# Nanobody substitutions against a Herbaspirillum DUF7738 domain

The nanobody covered a mixed surface on a DUF7738 domain-containing protein from Herbaspirillum: strands bearing nonpolar and aromatic side chains, bordered by loops and several acidic residues. All structures and binding outcomes here were computed, not measured.

Target sequence: MQEHIITSYVGVGPLKFGMTRDEVHQILGEPLSVDKSWCSEELTEYWSENGLQLTYSETDERLLEISLYPNLQNVQLNGLKLFEVPGRYAFKVLHDWDDAPLAIAGATIFLKLGLAAGGFLHDDDDDKAIAVFAKGRWDDFA

Starting nanobody: QVQLVETGGGLVQPGGSLRLSCTASGFRLSPFKVTWYRQAPGKQRELVAVISNLGLNINYTDSVRGRFTISRDNTKNMVYLQMNSLKPEDTAVYYCNVFPRDSWGQGTQVTVSS

Here is the predicted structure of the unmutated complex.
Amino acid sequence: MQEHIITSYVGVGPLKFGMTRDEVHQILGEPLSVDKSWCSEELTEYWSENGLQLTYSETDERLLEISLYPNLQNVQLNGLKLFEVPGRYAFKVLHDWDDAPLAIAGATIFLKLGLAAGGFLHDDDDDKAIAVFAKGRWDDFA
Amino acid sequence: QVQLVETGGGLVQPGGSLRLSCTASGFRLSPFKVTWYRQAPGKQRELVAVISNLGLNINYTDSVRGRFTISRDNTKNMVYLQMNSLKPEDTAVYYCNVFPRDSWGQGTQVTVSS
């Protein structure tokens, strides 16, 4: 994927929430590694160490979260290039779009935008992360 | 170059507290799930606690739930394990592990003794 355009609660580029692993693999090819860990029953697939990570639901292995990192090209929401502007500016714009986010364990959940952001106020740009999620996934923190 | 270093172990009496740290150098922890394991003499290494890349998913083994707290500070490139109400059965070498990189530290000894 050369472009990572976020559409809140829908997906990122050609990746849509609710896709099966097979549908995702037809778009992205085989993942570099797969995490079937004890942390959750949710399977996570990785296409790089610090790039694209996809998480699938426990019950039916349908895509429910897409994690995005600064190695990815053209990551954007509503025209904001999240990893290509200063982190404090990006964070301010996200907060302007959702004025009641939830702060959890060093991440900020923007439920109005369907994403969580971490590391945007850090000095090291490599700490930035975006998790784009399906409707309902993080509502319990609200 | 690429290292994980655990610190904060020591000798403590039952009911005491310790805070373990796992520090990464040569890479950033932000994209990675971090797991604490422990290994007592003559036993298999066991899972203790895990924290996801953004900290939104956390889990504990049943024997430490309510007593141990895992947290991360990606600014400092560190993961912590706060251990309260320590018991003799918590005596072990504690290790951190980073996935998918599959990197391990050298471990830090925790000894809980009267």
């Amino acid at each position: 994927m050369q472009e990572h355009i976020i559409t809140s609660y829908v997906g990122v580029g050609p990746l849509k929430f609710g896709m099966t692993r097979d549908e995702v693999h037809q778009i992205l090819g085989e993942p570099l590694s797969v995490d079937k860990s004890w942390c959750s029953e949710e399977l996570t697939e990785y296409w790089s160490e610090n790039g694209l990570q996809l998480t699938y639901s426990e019950t039916d292995e349908r895509l429910l979260e897409i994690s995005l990192y600064p190695n990815l090209q053209n990551v954007q929401l509503n025209g904001l290039k999240l990893f290509e502007v200063p982190g404090r500016y990006a964070f301010k714009v996200l907060h302007d779009w959702d004025d009641a986010p939830l702060a959890i364990a060093g991440a900020t959940i923007f439920l109005k935008l369907g994403l969580a952001a971490g590391g945007f106020l850090h000095d090291d740009d490599d700490d930035k992360a975006i998790a784009v999620f399906a409707k309902g996934r993080w509502d319990d923190f609200a | 170059q690429v290292q994980l270093v655990e610190t904060g172990g020591g000798l403590v009496q039952p009911g005491g507290s310790l805070r373990l740290s796992c520090t990464a150098s040569g890479f950033r922890l932000s994209p990675f799930k971090v797991t604490w394991y422990r290994q007592a003499p003559g036993k298999q290494r066991e899972l203790v606690a895990v924290i996801s890349n953004l900290g939104l998913n956390i889990n504990y083994t049943d024997s430490v739930r309510g007593r141990f707290t895992i947290s991360r500070d990606n600014t400092k490139n560190m993961v912590y394990l706060q251990m309260n109400s320590l018991k003799p059965e918590d005596t072990a070498v504690y290790y951190c592990n980073v996935f998918p990189r599959d990197s391990w530290g050298q471990g830090t000894q925790v000894t809980v003794s009267s």

Numbering runs sequentially along each chain, without an antibody scheme. Each variant was compared with its parent, the best design up to that point.

## S30Y and P31I

In the binder's CDR1, S30 hydrogen-bonded to the backbone of target D127, and P31 lay against target N50 and Y69. The variant's predicted binding underperformed the parent's. Y30 touched D127 without the hydrogen bond, and although I31 added target E49, contacts elsewhere with target D124 and H122 disappeared. The bulkier pair may have shifted the loop.

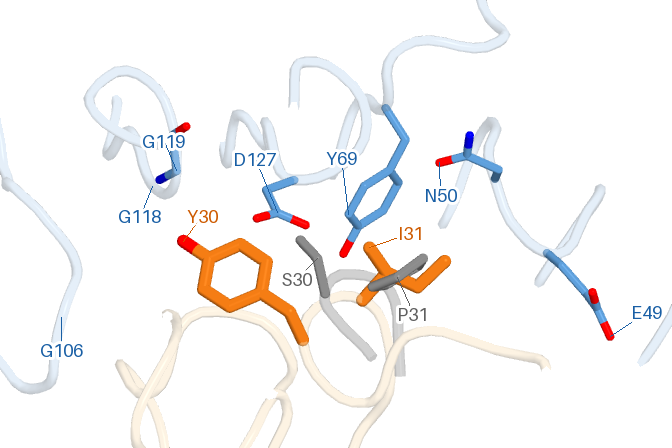
S30Y and P31I near target E49, Y69 and D127, with old side chains gray, new ones orange and target residues blue. Dashes in these pictures mark polar contacts in a single prediction; the text follows the consensus of the predictions, so the two can differ.

## S30V and V34A

Binder S30 still bonded to target D127, while binder V34, also in CDR1, had no consistent target contact. With both substitutions, predicted binding improved, and this became the parent. V30 gave up the hydrogen bond but rested against both D127 and target Y69. A small nonpolar group plausibly suited that ring, although A34, also out of contact, may have contributed.

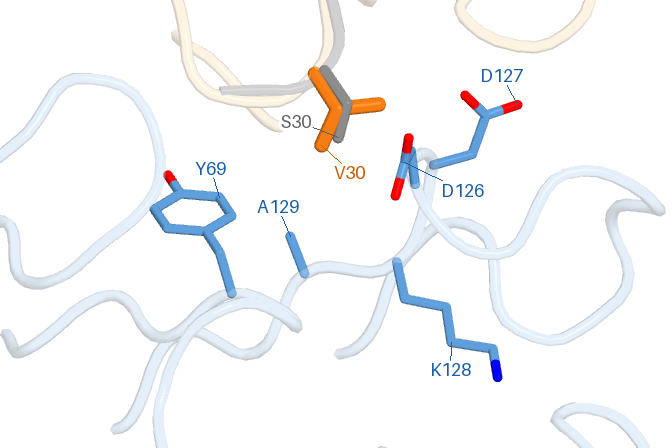
S30V beside target Y69 and D127.

## P100I

P100, in the binder's CDR3, sat against target Y46 and E49. The computed effect of isoleucine was unfavorable. I100 kept both partners, but neighboring R101 lost its packing against E49, suggesting that proline had helped shape the loop.

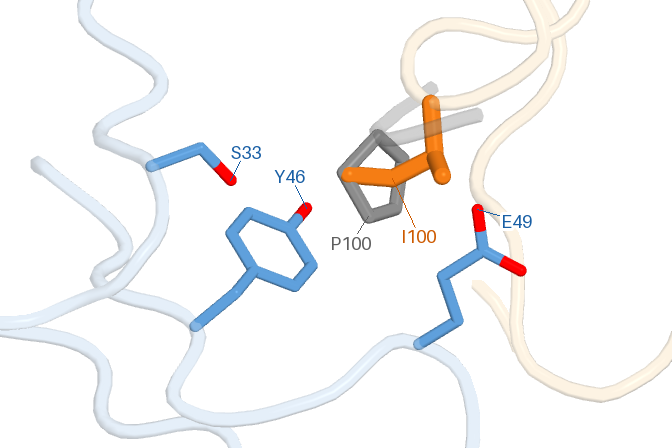
P100I beside target Y46 and E49.

## N53L and N57R

In the binder's CDR2, N53 hydrogen-bonded to target Y69, and N57 touched target C39. The variant fell far below the parent in predicted binding. L53 met Y69 without a hydrogen bond. R57 reached target W138 and formed a salt bridge with target E42, but also approached target R137, where repulsion may have outweighed the gain.

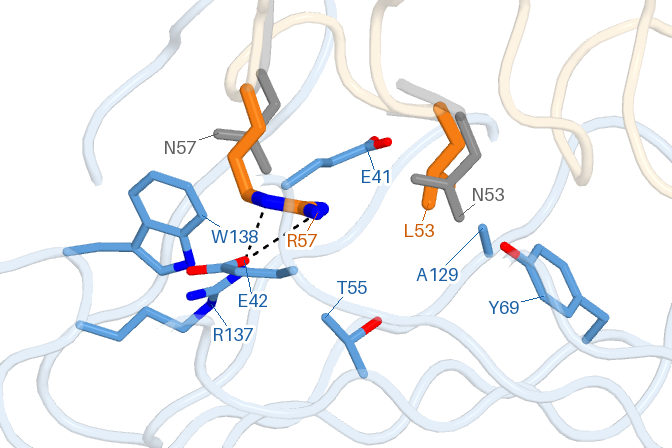
N53L and N57R with target E42, Y69, R137 and W138.

## F99H and R101Y

In CDR3, binder F99 covered target V34, D35 and Y46, and R101 formed a salt bridge with target E49. When both were replaced, modelled binding declined sharply. H99 retained D35 and Y46 and bonded to the V34 backbone, but Y101 only grazed target N50. CDR1 also lost its hold on E49, so disruption around that acid was a likely cost.

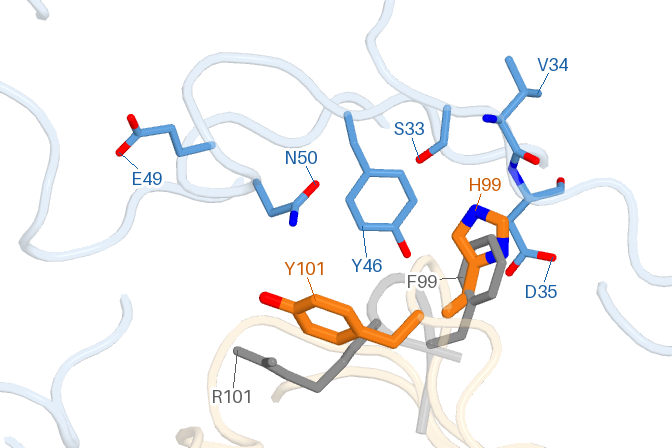
F99H and R101Y near target D35, Y46 and E49.

## N53L and L56F

Binder N53 bonded to target Y69, while L56, also in CDR2, nestled among target I104, I109 and W138. The prediction for this pair was strongly unfavorable. No reliable binding pose emerged, so contacts could not explain the result.

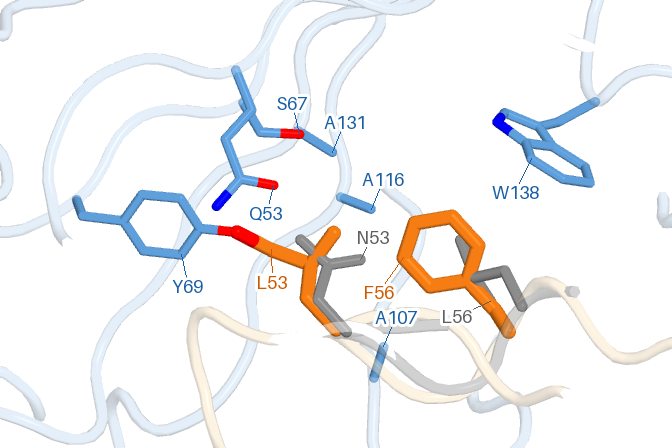
N53L and L56F with target Y69, A107 and W138.

## R28N and P100R

Binder R28, in CDR1, touched target D126 and formed a salt bridge with D127; P100 lay against target Y46 and E49. Predicted binding trailed the parent's by a wide margin. N28 bonded only to the D126 backbone, and R100 paired with E49 but left Y46. The new salt bridge apparently could not offset these losses and others in CDR1 and CDR2.

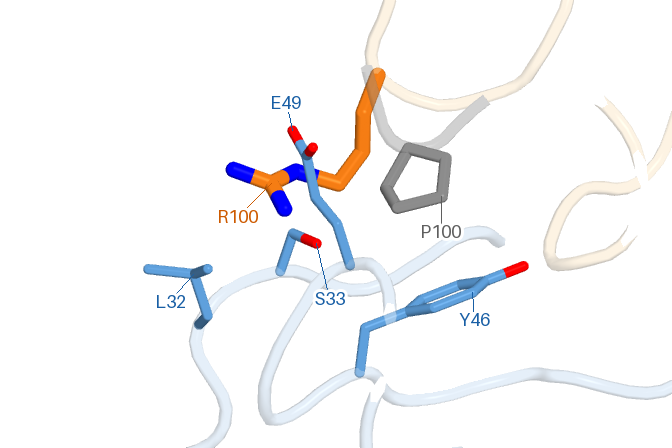
P100R near target Y46 and E49.

## V30N and L56F

Binder V30 contacted target Y69 and D127, and L56 occupied the target's nonpolar patch around I104. With these substitutions, predicted binding dropped steeply. N30 left Y69 and bonded to the target backbone from D126 to K128, while F56 added target A107 and A116. The extra contacts did not explain the drop. Both L56F variants fared badly, hinting at crowding, but neither isolated it.

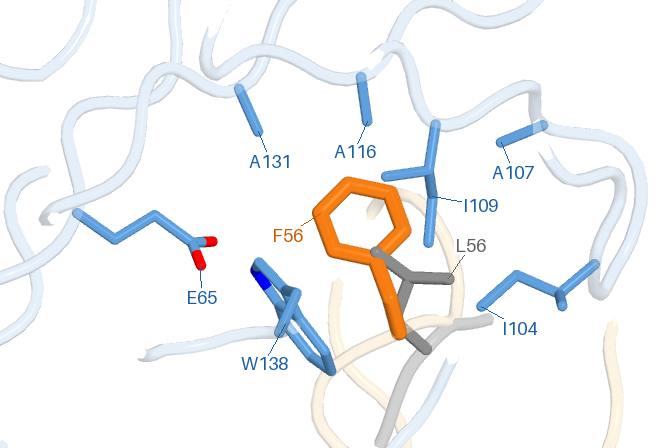
L56F among target I104, A107, I109, A116 and W138.

## N53P

Binder N53 still supplied its hydrogen bond to target Y69. The computed effect of proline was favorable, and the variant became the parent. P53 only brushed target Q53 and Y69, but binder L54 gained contact with target A107, and N57 with target W138. Proline may have held CDR2 in a useful shape, which leucine would not have enforced.

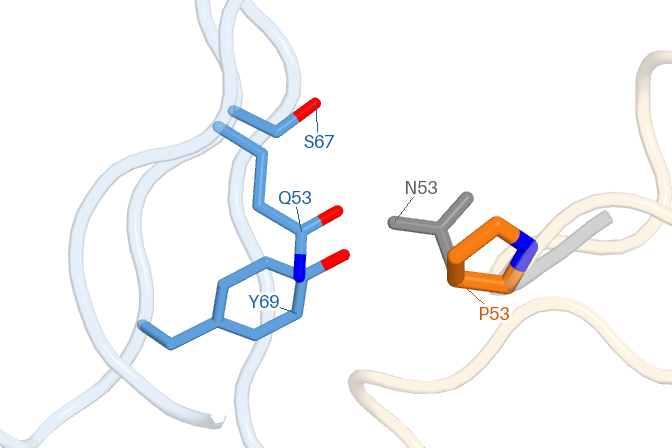
N53P near target Q53 and Y69.

## R28H

In this parent, binder R28 formed salt bridges with target D124 and D127. The histidine variant's predicted binding paralleled the parent's. H28 touched target D126 and hydrogen-bonded to D127, which apparently sufficed. The parent was retained.

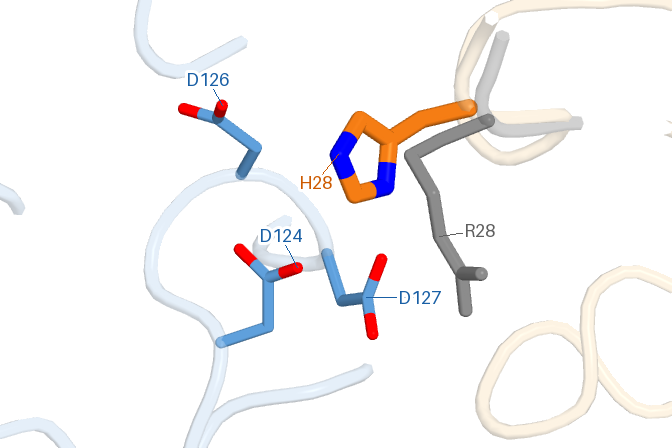
R28H beside target D124, D126 and D127.

## F32H and N57S

Binder F32, in CDR1, leaned against target E49, and N57 against target W138. When both substitutions were introduced, predicted binding improved, giving a new parent. H32 added a hydrogen bond to E49, S57 almost withdrew from W138, and binder L56 reached target F141. A polar ring beside the acid, more room for L56, or both could have been responsible.

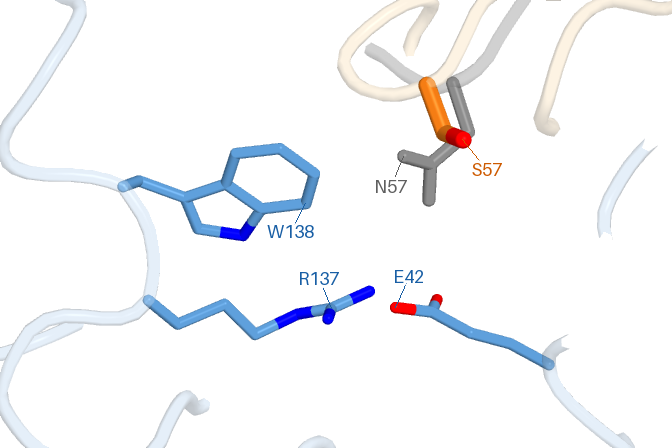
N57S near target E42, R137 and W138.

## L54V and P100Y

Binder L54, in CDR2, spanned target A107, A116 and A129, while P100 met target Y46 and E49. The modelled effect was strongly unfavorable. V54 reached only A107, whereas Y100 kept both partners. The shorter side chain probably left the alanine surface underfilled, though losing proline may also have mattered.

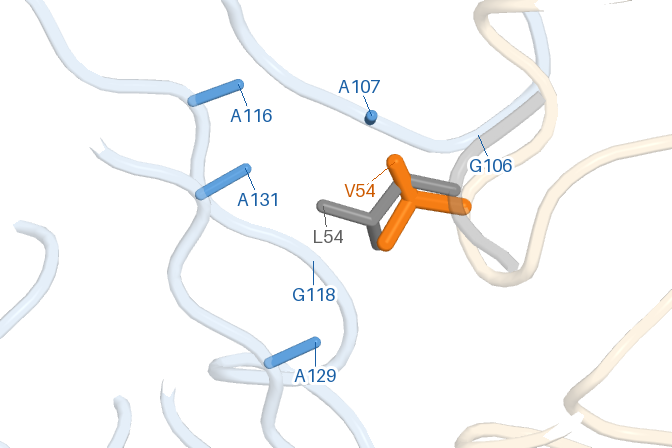
L54V near target A107, A116 and A129.

## F99G

Binder F99 rested against target V34, D35 and Y46. The glycine variant underperformed the parent in predicted binding. G99 made no lasting contact, so the ring's coverage of these strands had probably been useful.

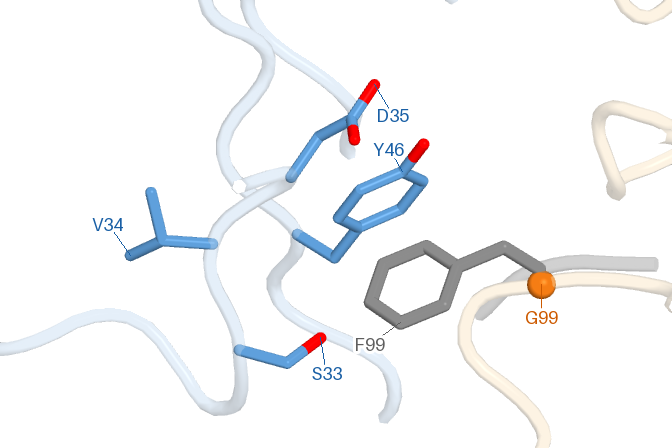
F99G near target V34, D35 and Y46.

## L54T

Binder L54 covered target A107, A116 and A129. With threonine alone introduced, predicted binding declined greatly. T54 merely skimmed target A105, A107 and A131. Alanines leave room for a long nonpolar side chain, and threonine, like valine, was probably too short.

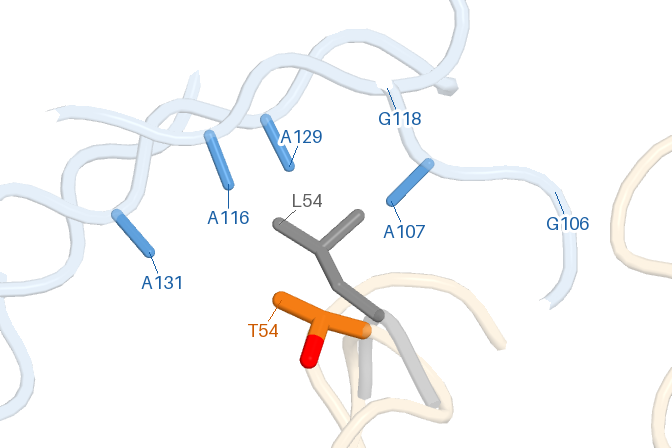
L54T near target A107, A116, A129 and A131.

## V30T and F99R

Binder V30 touched target Y69 and D127, and F99 touched target V34, D35 and Y46. The computed effect was neutral, and the parent stayed. T30 hydrogen-bonded to D127 and R99 formed a salt bridge with D35, so polar interactions may have compensated for lost packing.

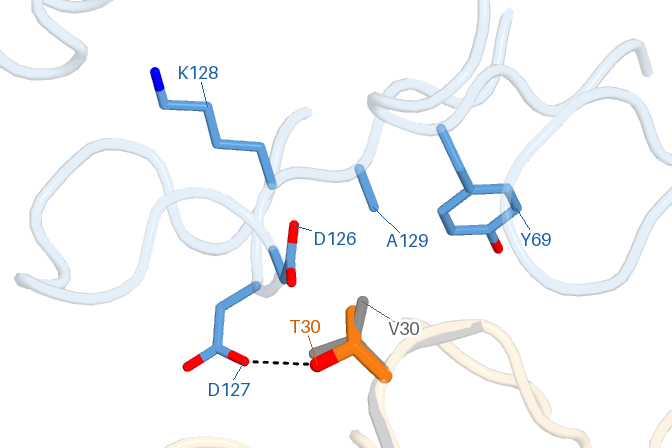
V30T beside target Y69 and D127.

## R28K

Binder R28 paired with target D124 and D127. The lysine variant matched the parent in predicted binding and was not carried forward. K28 preserved both salt bridges and touched target D126, suggesting that these acids accepted either cation.

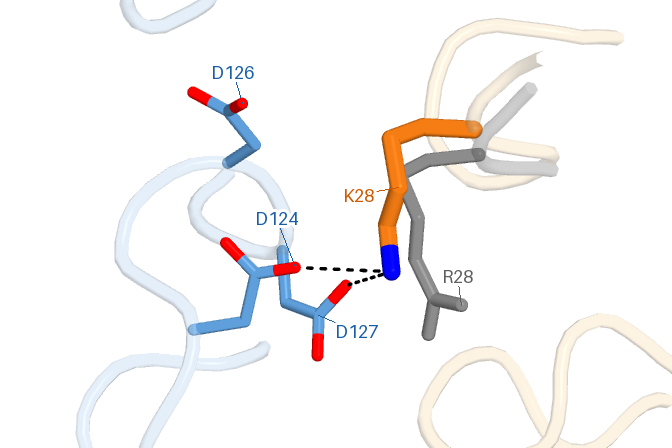
R28K beside target D124, D126 and D127.

## H32D and N59F

Binder H32 hydrogen-bonded to target E49, and N59, in CDR2, to the backbone of target C39. With both replaced, predicted binding held steady, leaving the parent in place. D32 lost contact, binder R101 lost its E49 salt bridge, and F59 touched C39 without a hydrogen bond. The contacts did not explain why these losses were tolerated.

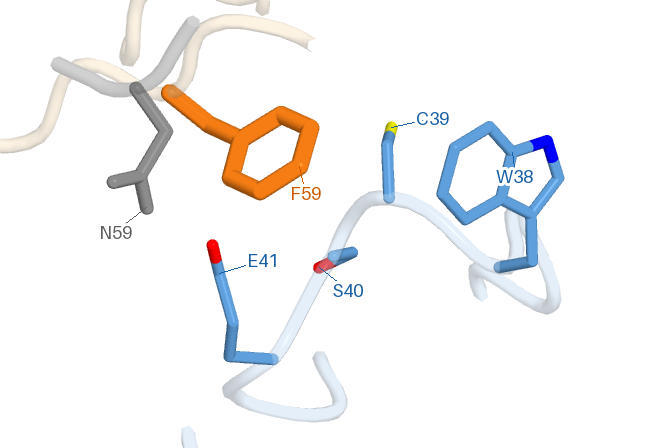
N59F beside target W38 and C39.

## The best design and what the target wants

The best design carried S30V, F32H, V34A, N53P and N57S. Its modelled interface was confident, and it was predicted to bind far better than the starting nanobody.

Final nanobody: QVQLVETGGGLVQPGGSLRLSCTASGFRLVPHKATWYRQAPGKQRELVAVISPLGLSINYTDSVRGRFTISRDNTKNMVYLQMNSLKPEDTAVYYCNVFPRDSWGQGTQVTVSS

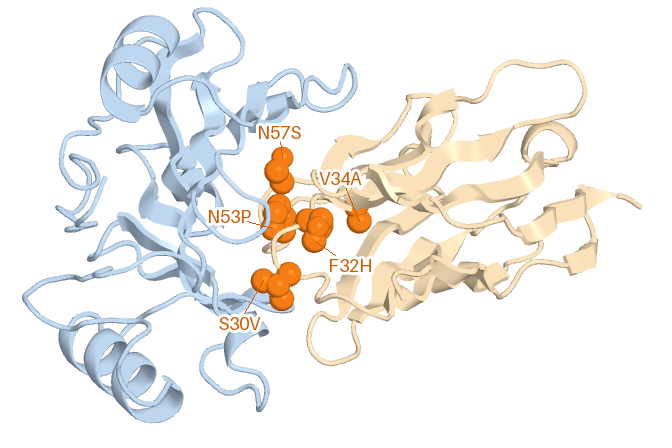
The final complex, with the target pale blue, the binder pale orange and side chains changed from the start as orange spheres.

The predictions favored a nonpolar CDR2 anchor: binder L54 over target A107, A116 and A129, and L56 against target I104, I109, W138 and F141, with proline at binder position 53. Shortening L54 was the clearest thing to avoid. Leucine at 53, phenylalanine at 56 and arginine at 57 also looked risky, although each was tested only in combination.

Around that anchor, the predictions favored a cation or histidine at binder position 28 for the target's aspartates, and a small branched residue at 30 by target Y69 and D127. Binder position 99 suited phenylalanine or, alongside T30, arginine, but not glycine, and 100 was best left as proline. Binder H32 and R101 complemented target E49, although one variant lost both interactions without a net predicted cost. Overall, the predictions favored close nonpolar fit and retained prolines over simply adding hydrogen bonds or salt bridges.